Mutations in a minibinder against a Methanobrevibacter AraC family regulator

The target was an AraC family transcriptional regulator from Methanobrevibacter.

Target sequence: MVEEKTIKEENIAVISNKGSLETAKILFARLSGWIESNELETTGDPFMIFYKLPENVGPEEVVYDVGYPVSDKIKGSDLVNTATMIEHTVLSETHEGNRDTIQDTYKKLAQYSIDNHYDIIGSPKEIYHKGFLENTDDKIIEVQFPVIKMD

Starting binder sequence: MFNFPNIKRLGVYDEDGDDLLPSEASSEDEVNLELIFTDGGTVKAKFDLNGPDDESVEIVSDPSNPDFSEEKLRRVFEAAAKAVRKRLR

In silico complex, binder last:
């Protein structure tokens, strides 16, 4: 079921890309290497933020971040950007199964925002709790829409 | 299929443009906020860190955006200011 969550402040490290999602695996590997080399630890599951969704654009036109939450904020590199994400509100729904049907989850979140008087104020985040980067049908992907509640 | 607003980042800065979020607290009076959109456009605002929570945020740049009315931008900035006050006071 869709739920409202308050996401506490967290440090993140990301690599941004425009192109195919097939590149994401390599980018996550480079990001993991950077995190380890800087003696950071991941503090949560890998995520992506989609600025242009694969469902909306051509396969080489996706605009996205790959990322991990991390234990501290340190200076990034030419490739890796770091940021502190301040406390904010999201609507969240967990998608179970292959990502090919993720639009069903997006539809639930969008409809919930309309029905409950939220405005969507940013790009969707997908958190990969299970089946990350594997070609399996048993993935668990949490989709989050950043929102503000309209009174 | 779904069109999302194109906000990429929210920046939080002191008067000199330095990032305030690495700090655990701040004695600054004025905080600058910057919404950065995926197309590279920005909208900037400012507020008094020690002001009351219901004090209006001042939008200080052109608020034109196809996805956001000025009123919606103000509400976004006011939510951000509340979180920043909680974090840095």
């Amino acid at each position: 079921m869709v739920e409202e969550k308050t996401i506490k402040e967290e440090n993140i490290a990301v690599i941004s890309n425009k192109g195919s999602l097939e590149t994401a695996k390599i980018l996550f590997a480079r990001l993991s290497g950077w995190i380890e080399s800087n003696e950071l630890e991941t503090t949560g599951d890998p995520f992506m933020i989609f600025y242009k969704l694969p469902e909306n654009v051509g396969p080489e036109e996706v605009v996205y971040d790959v990322g991990y939450p991390v234990s501290d904020k340190i200076k990034g590199s030419d490739l890796v950007n770091t940021a502190t994400m301040i406390e904010h509100t999201v609507l969240s729904e967990t998608h179970e199964g292959n990502r090919d049907t993720i639009q069903d989850t997006y539809k639930k979140l969008a409809q919930y925002s309309i029905d409950n008087h939220y405005d969507i104020i940013g790009s969707p985040k997908e958190i990969y709790h299970k089946g990350f980067l594997e070609n399996t049908d048993d993935k668990i992907i949490e989709v989050q829409f950043p929102v503000i509640k309209m009174d | 299929m779904f069109n999302f607003p194109n906000i990429k980042r929210l920046g939080v800065y002191d008067e000199d443009g330095d990032d305030l979020l690495p700090s655990e607290a701040s004695s600054e009076d004025e905080v600058n906020l910057e919404l950065i959109f995926t197309d590279g456009g920005t909208v900037k605002a400012k507020f008094d860190l020690n002001g009351p929570d219901d004090e209006s945020v001042e939008i200080v740049s052109d608020p034109s955006n196809p996805d956001f009315s000025e009123e919606k931008l103000r509400r976004v900035f006011e939510a951000a200011a509340k979180a920043v006050r909680k974090r840095l006071r």

All structures and binding outcomes described here were computed predictions, and none was checked by experiment.

The first trial made A83L in the binder's helix, where alanine had only grazed target I86 and E87. Predicted affinity was much lower. The binder could no longer be placed reliably, so the cause was uncertain, though leucine may have been too bulky for the space.

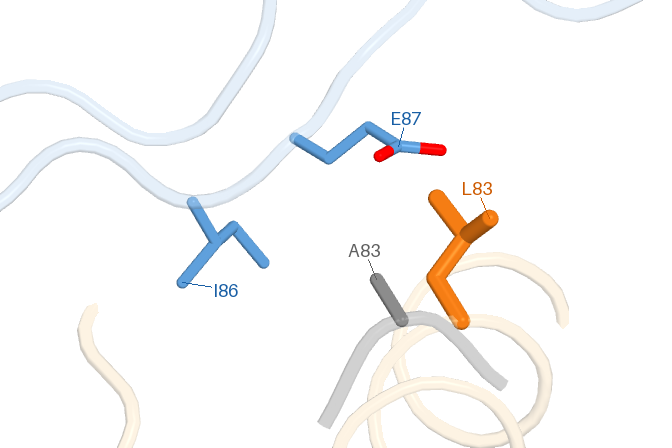
A83L beside target I86 and E87, with the old side chain in gray, the new one in orange and target residues in blue. Only one of the repeated predictions is pictured each time, with dashes for its possible hydrogen bonds; the description keeps to bonds found in a majority of the models.

F4Y/R9K changed a loop phenylalanine nestled among target L53, Y106, I120, P124 and F145, and a strand arginine with no lasting contact. The pair was predicted to bind worse and gave no dependable model of the complex. A hydroxyl might suit that hydrophobic pocket poorly, but neither mutation was tested alone.

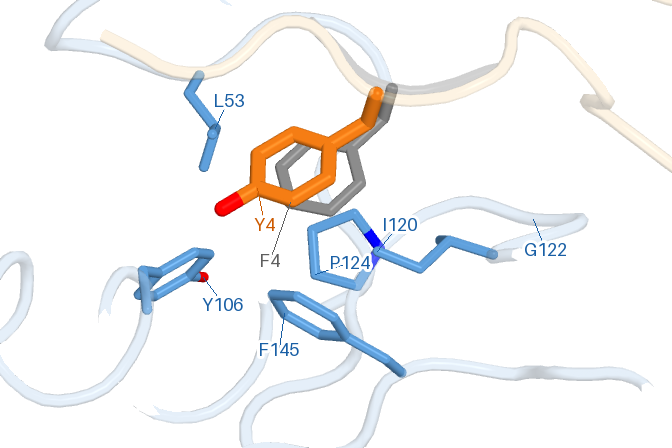
F4Y among target L53, Y106, I120, P124 and F145.

P22L replaced a binder loop proline that had no regular partner on the target. It was predicted to be neutral and was not kept. The leucine rested against target K73, a contact that apparently brought little net gain.

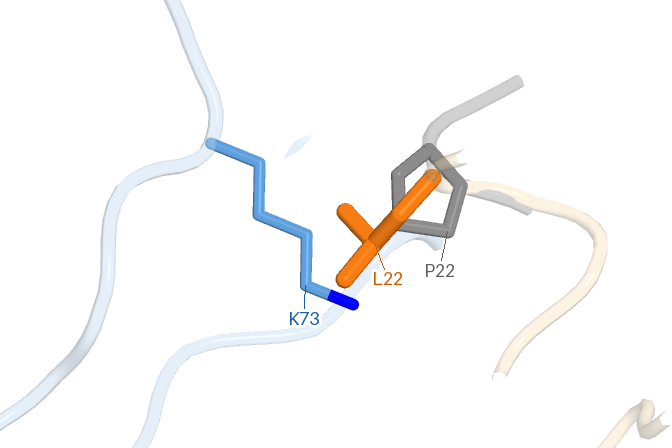
P22L beside target K73.

K86Q removed a helix lysine that formed a salt bridge with target E87 while lying near the positive charge of target K8. This was expected to reduce affinity. Glutamine hardly reached E87, and although binder P22 gained contact with target T84, the salt bridge seemed to have been worth more than relief from the repulsion.

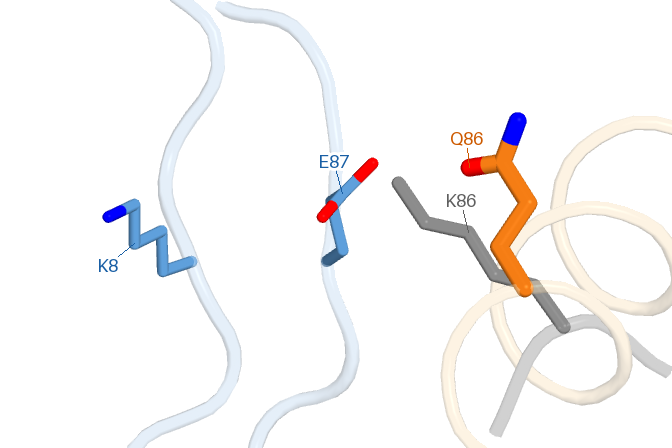
K86Q with target K8 and E87.

D19E/R87A altered two salt-bridging residues, loop D19 opposite target K73 and helix R87 lying against target E9. The combination was predicted to be deleterious. E19 kept its bridge, whereas A87 gave up both the charge pair and most of the packing, a plausible part of the cost. Binder K72 also lost its hydrogen bond to the backbone of target I120.

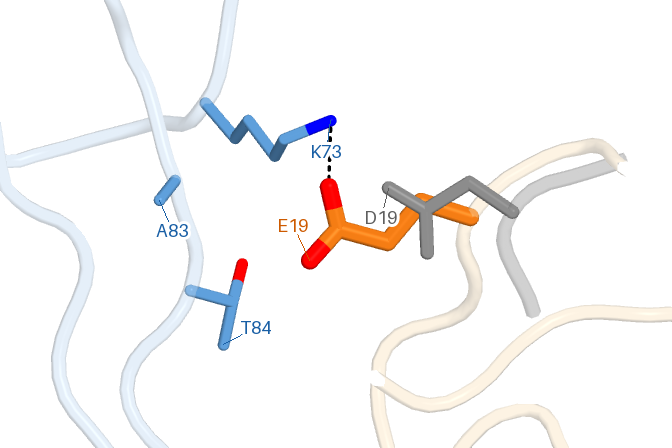
D19E with target K73, A83 and T84.

In P5Q/L10F, the loop proline had leaned on target I120 and I121, and the strand leucine on target I86. Predicted affinity was lower. Both replacements kept those contacts, and Q5 added a hydrogen bond to the I120 backbone. However, binder F2 and K72 lost their hydrogen bonds to target N56 and I120, and binder L21 left target T84, suggesting that the larger side chains shifted the fit.

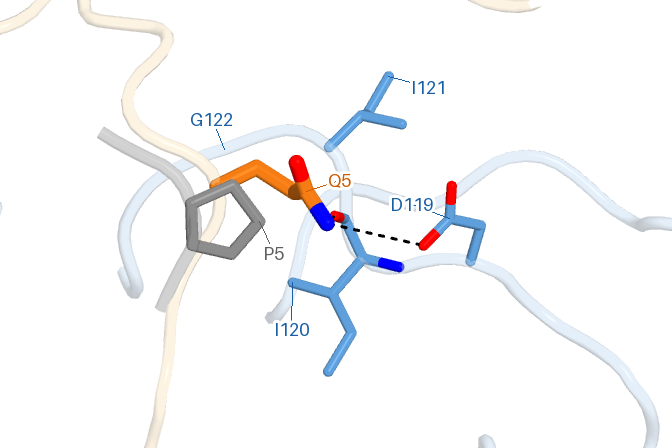
P5Q alongside target D119, I120, I121 and G122.

N6W put tryptophan at a loop position that had only brushed target Y51. It was predicted to destabilize the complex. The ring covered target G122, S123 and P124, but binder F2 lost target Q103, L21 lost T84, and K72 lost its bond to I120. The new packing probably came at the expense of the old.

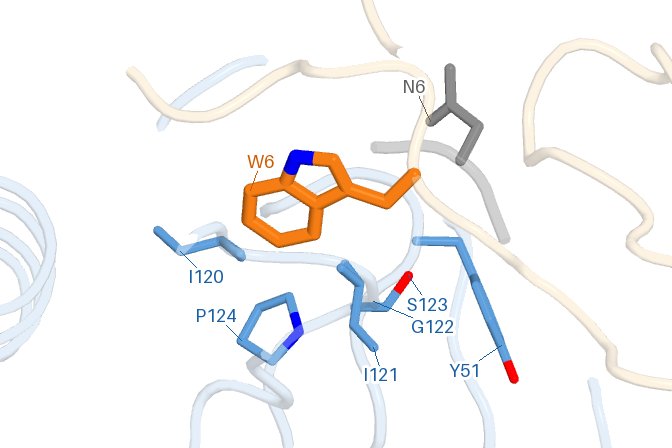
N6W with target Y51 and the segment from I120 to P124.

P22S placed serine at the loop proline that lacked a steady target contact. This variant was predicted to bind much better and became the working design. The contacts did not explain the gain, since serine only skimmed target K73 and binder K72 lost its bond to target I120. Because leucine had been neutral here, a small polar residue may have suited the loop in a way that proline removal alone did not.

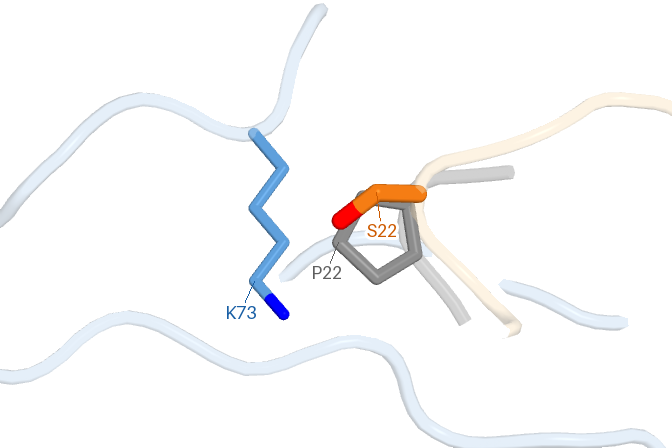
P22S beside target K73.

On that background, K8R/G11S changed two binder strand residues: K8 lay against target Y51, and G11 had no persistent contact. The pair was expected to reduce affinity. Arginine retained Y51 and added a hydrogen bond to target S16 and a salt bridge to target D65, while S11 found no partner. These contacts did not account for the loss, which might have come from giving up glycine's backbone freedom.

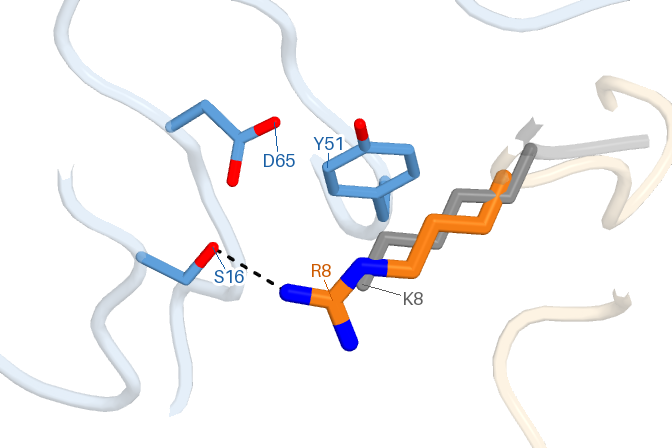
K8R with target S16, Y51 and D65.

D19E/E30S lengthened the acid paired with target K73 and replaced a strand glutamate that did not engage the target. The variant was predicted to bind worse. The salt bridge persisted, S30 stayed unengaged and binder L10 gained contact with target I86, leaving no evident cause at the interface.

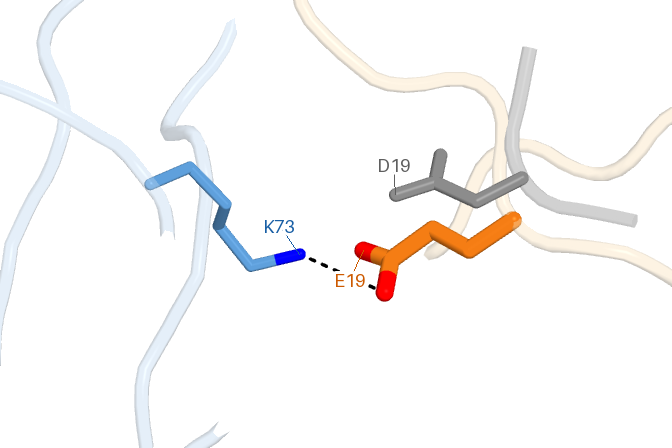
D19E opposite target K73.

P5S/F68R changed two loop residues that both lay against target I121, with the proline also touching I120. It was predicted to be deleterious. Serine contacted target I121 and G122 and hydrogen-bonded to the I121 backbone, but arginine scarcely met I121, and binder F2 lost its backbone bond to target N56. Reduced hydrophobic cover over I121 was a likely contributor.

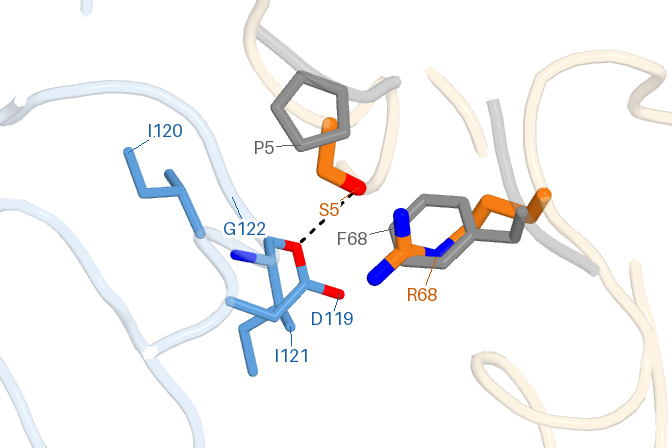
P5S and F68R around target D119, I120, I121 and G122.

K72H/V84E replaced helix residues that rested on target D119 and I86, respectively. Predicted affinity was far lower. Histidine hydrogen-bonded to D119, glutamate kept little contact with I86, and among several shifts elsewhere binder F68 came away from target I121. A charge beside the nonpolar I86 may have been costly, although the histidine could also have contributed.

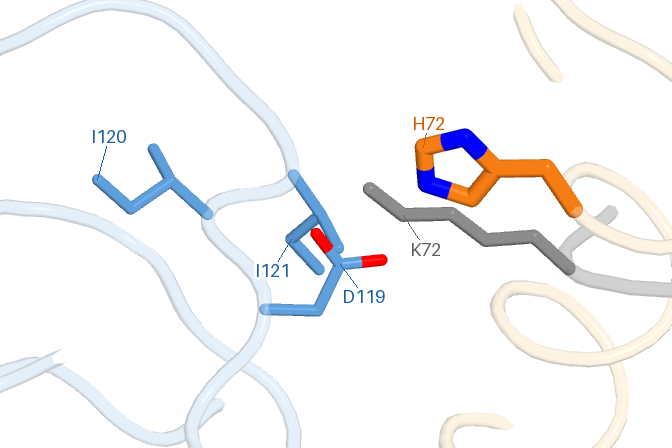
K72H with target D119, I120 and I121.

M1E/D19I changed the N-terminal methionine, which lay on target N56, and the aspartate bridging to target K73. The pair was predicted to destabilize the complex severely. No reliable bound arrangement emerged, but isoleucine could not have preserved the salt bridge, which offered one possible reason.

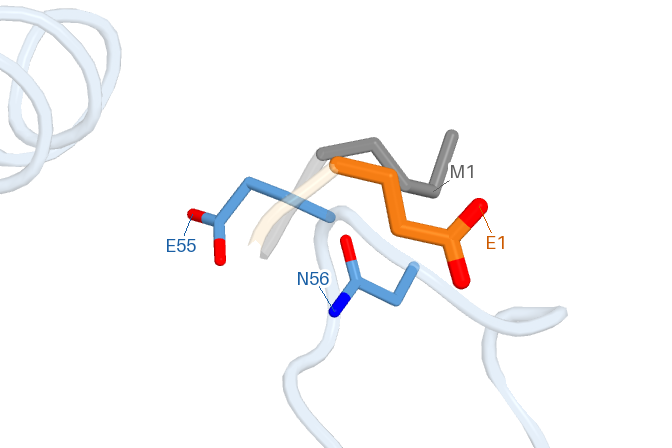
M1E near target E55 and N56.

I7L/A83G altered a loop isoleucine in marginal contact with target I121, G122 and S123, and the helix alanine, which now sat against target I86. It was expected to enhance affinity, and both mutations joined P22S in the working design. L7 remained marginal. Binder G83 and V84 eased off I86 while L10 settled onto it, and binder K72 regained its bond to target I120. Extra room at position 83 would fit the earlier A83L result, but the credit could not be divided between the two mutations.

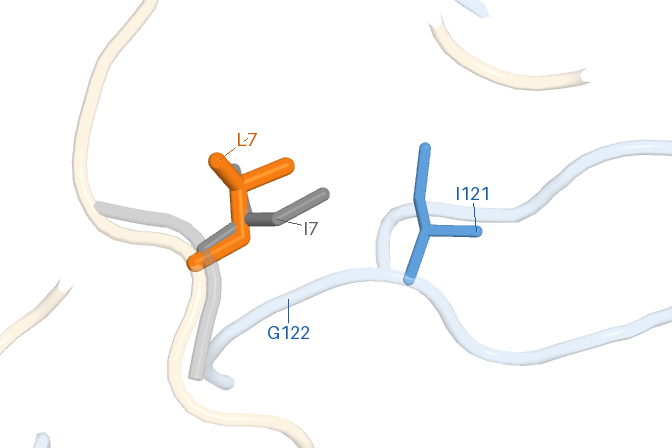
I7L near target I121 and G122.

V12I/L21S changed a strand valine without a stable contact and a loop leucine spanning target T84 and I86. The variant was predicted to bind much worse. I12 just reached I86, and S21 made hydrogen bonds to target K73 and, through its backbone, T84. Binder P5 lost target G122, and binder R9 lost a salt bridge that the working design made with target D65. The polar bonds probably failed to replace leucine's hydrophobic packing.

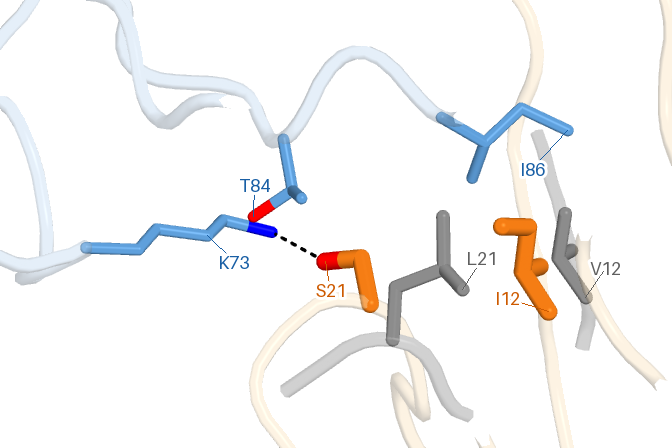
L21S and V12I with target K73, T84 and I86.

D19E/N65K modified the binder's partner for target K73 together with a loop asparagine that had no steady contact. Predicted affinity was sharply lower. E19 held the bridge and K65 found no partner, while binder L21 moved from target T84 to K73, P5 lost G122 and R9 lost D65. The damage therefore appeared to be indirect.

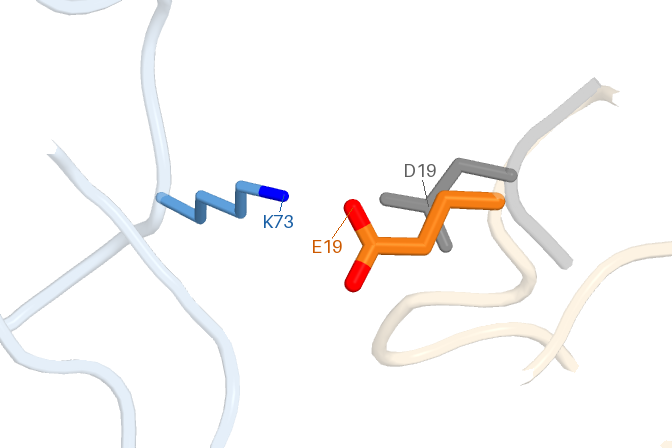
D19E next to target K73.

D19E was then made alone, adding one methylene to the side chain paired with target K73. It was predicted to be deleterious. The bridge survived, but binder P5 lost target G122, so the shorter aspartate may have held the binder in better register. This suggested that D19E had contributed to the earlier losses that included it, and that N65K had carried a further cost.

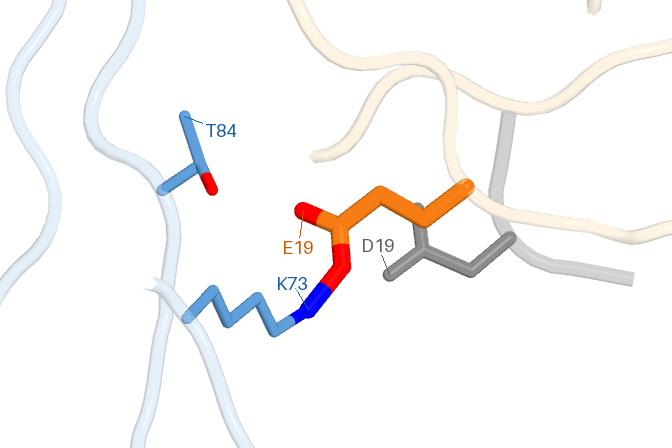
D19E with target K73 and T84.

F68L/R75A trimmed the loop phenylalanine on target I121 and a helix arginine that lay along target I148 and M150 and hydrogen-bonded to the K149 backbone. This was expected to reduce affinity. L68 and A75 made only glancing contact with I121 and I148, respectively, and binder K72 lost its bond to target I120. Both replacements seemed too short to maintain the packing.

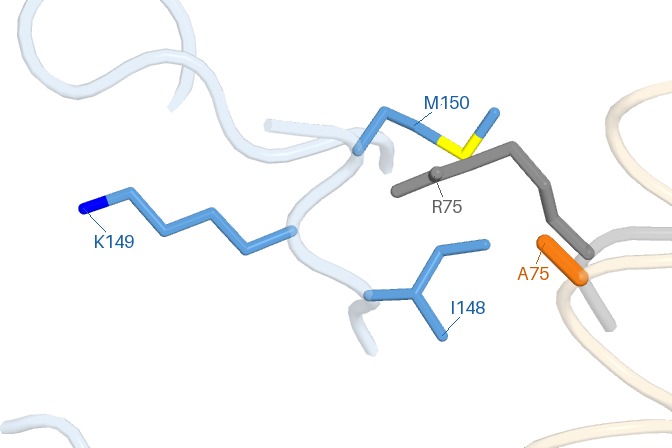
R75A beside target I148, K149 and M150.

The best design overall carried I7L/P22S/A83G and was predicted to bind much better than the starting binder.

Final binder sequence: MFNFPNLKRLGVYDEDGDDLLSSEASSEDEVNLELIFTDGGTVKAKFDLNGPDDESVEIVSDPSNPDFSEEKLRRVFEAAAKGVRKRLR

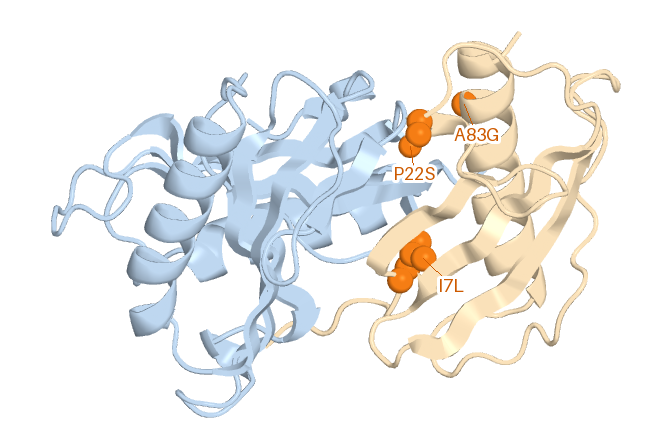
The final complex, with the target in pale blue, the binder in pale orange and the side chains that differ from the start as orange spheres.

Taken together, the predictions favored a binder that covered the target's nonpolar patches with hydrophobic side chains. Binder F2 lay on target Y106, K107 and A110, and F4 filled the pocket formed by L53, Y106, I120, P124 and F145. Binder P5, F68 and V76 surrounded target I121, while L10 and L21 covered target I86. Around these, the models favored complementary charges: aspartate at binder position 19 for target K73, and basic residues at 9, 86 and 87 for target D65, E87 and E9. The long side chains of binder K72 and R75 reached the target backbone at I120 and K149. Much of this evidence came from paired mutations, and F2 and V76 were never varied.

The predicted gains came from modest changes at lightly engaged binder positions: serine at 22, and leucine at 7 together with glycine at 83. The predictions disfavored bulk at 6 or 83, a longer acid at 19 and loss of the charge at 86, as well as combinations that put more polar residues at 4, 5, 21, 68 or 84. Added hydrogen bonds or packing did not by themselves signal higher predicted affinity, particularly when existing contacts were displaced.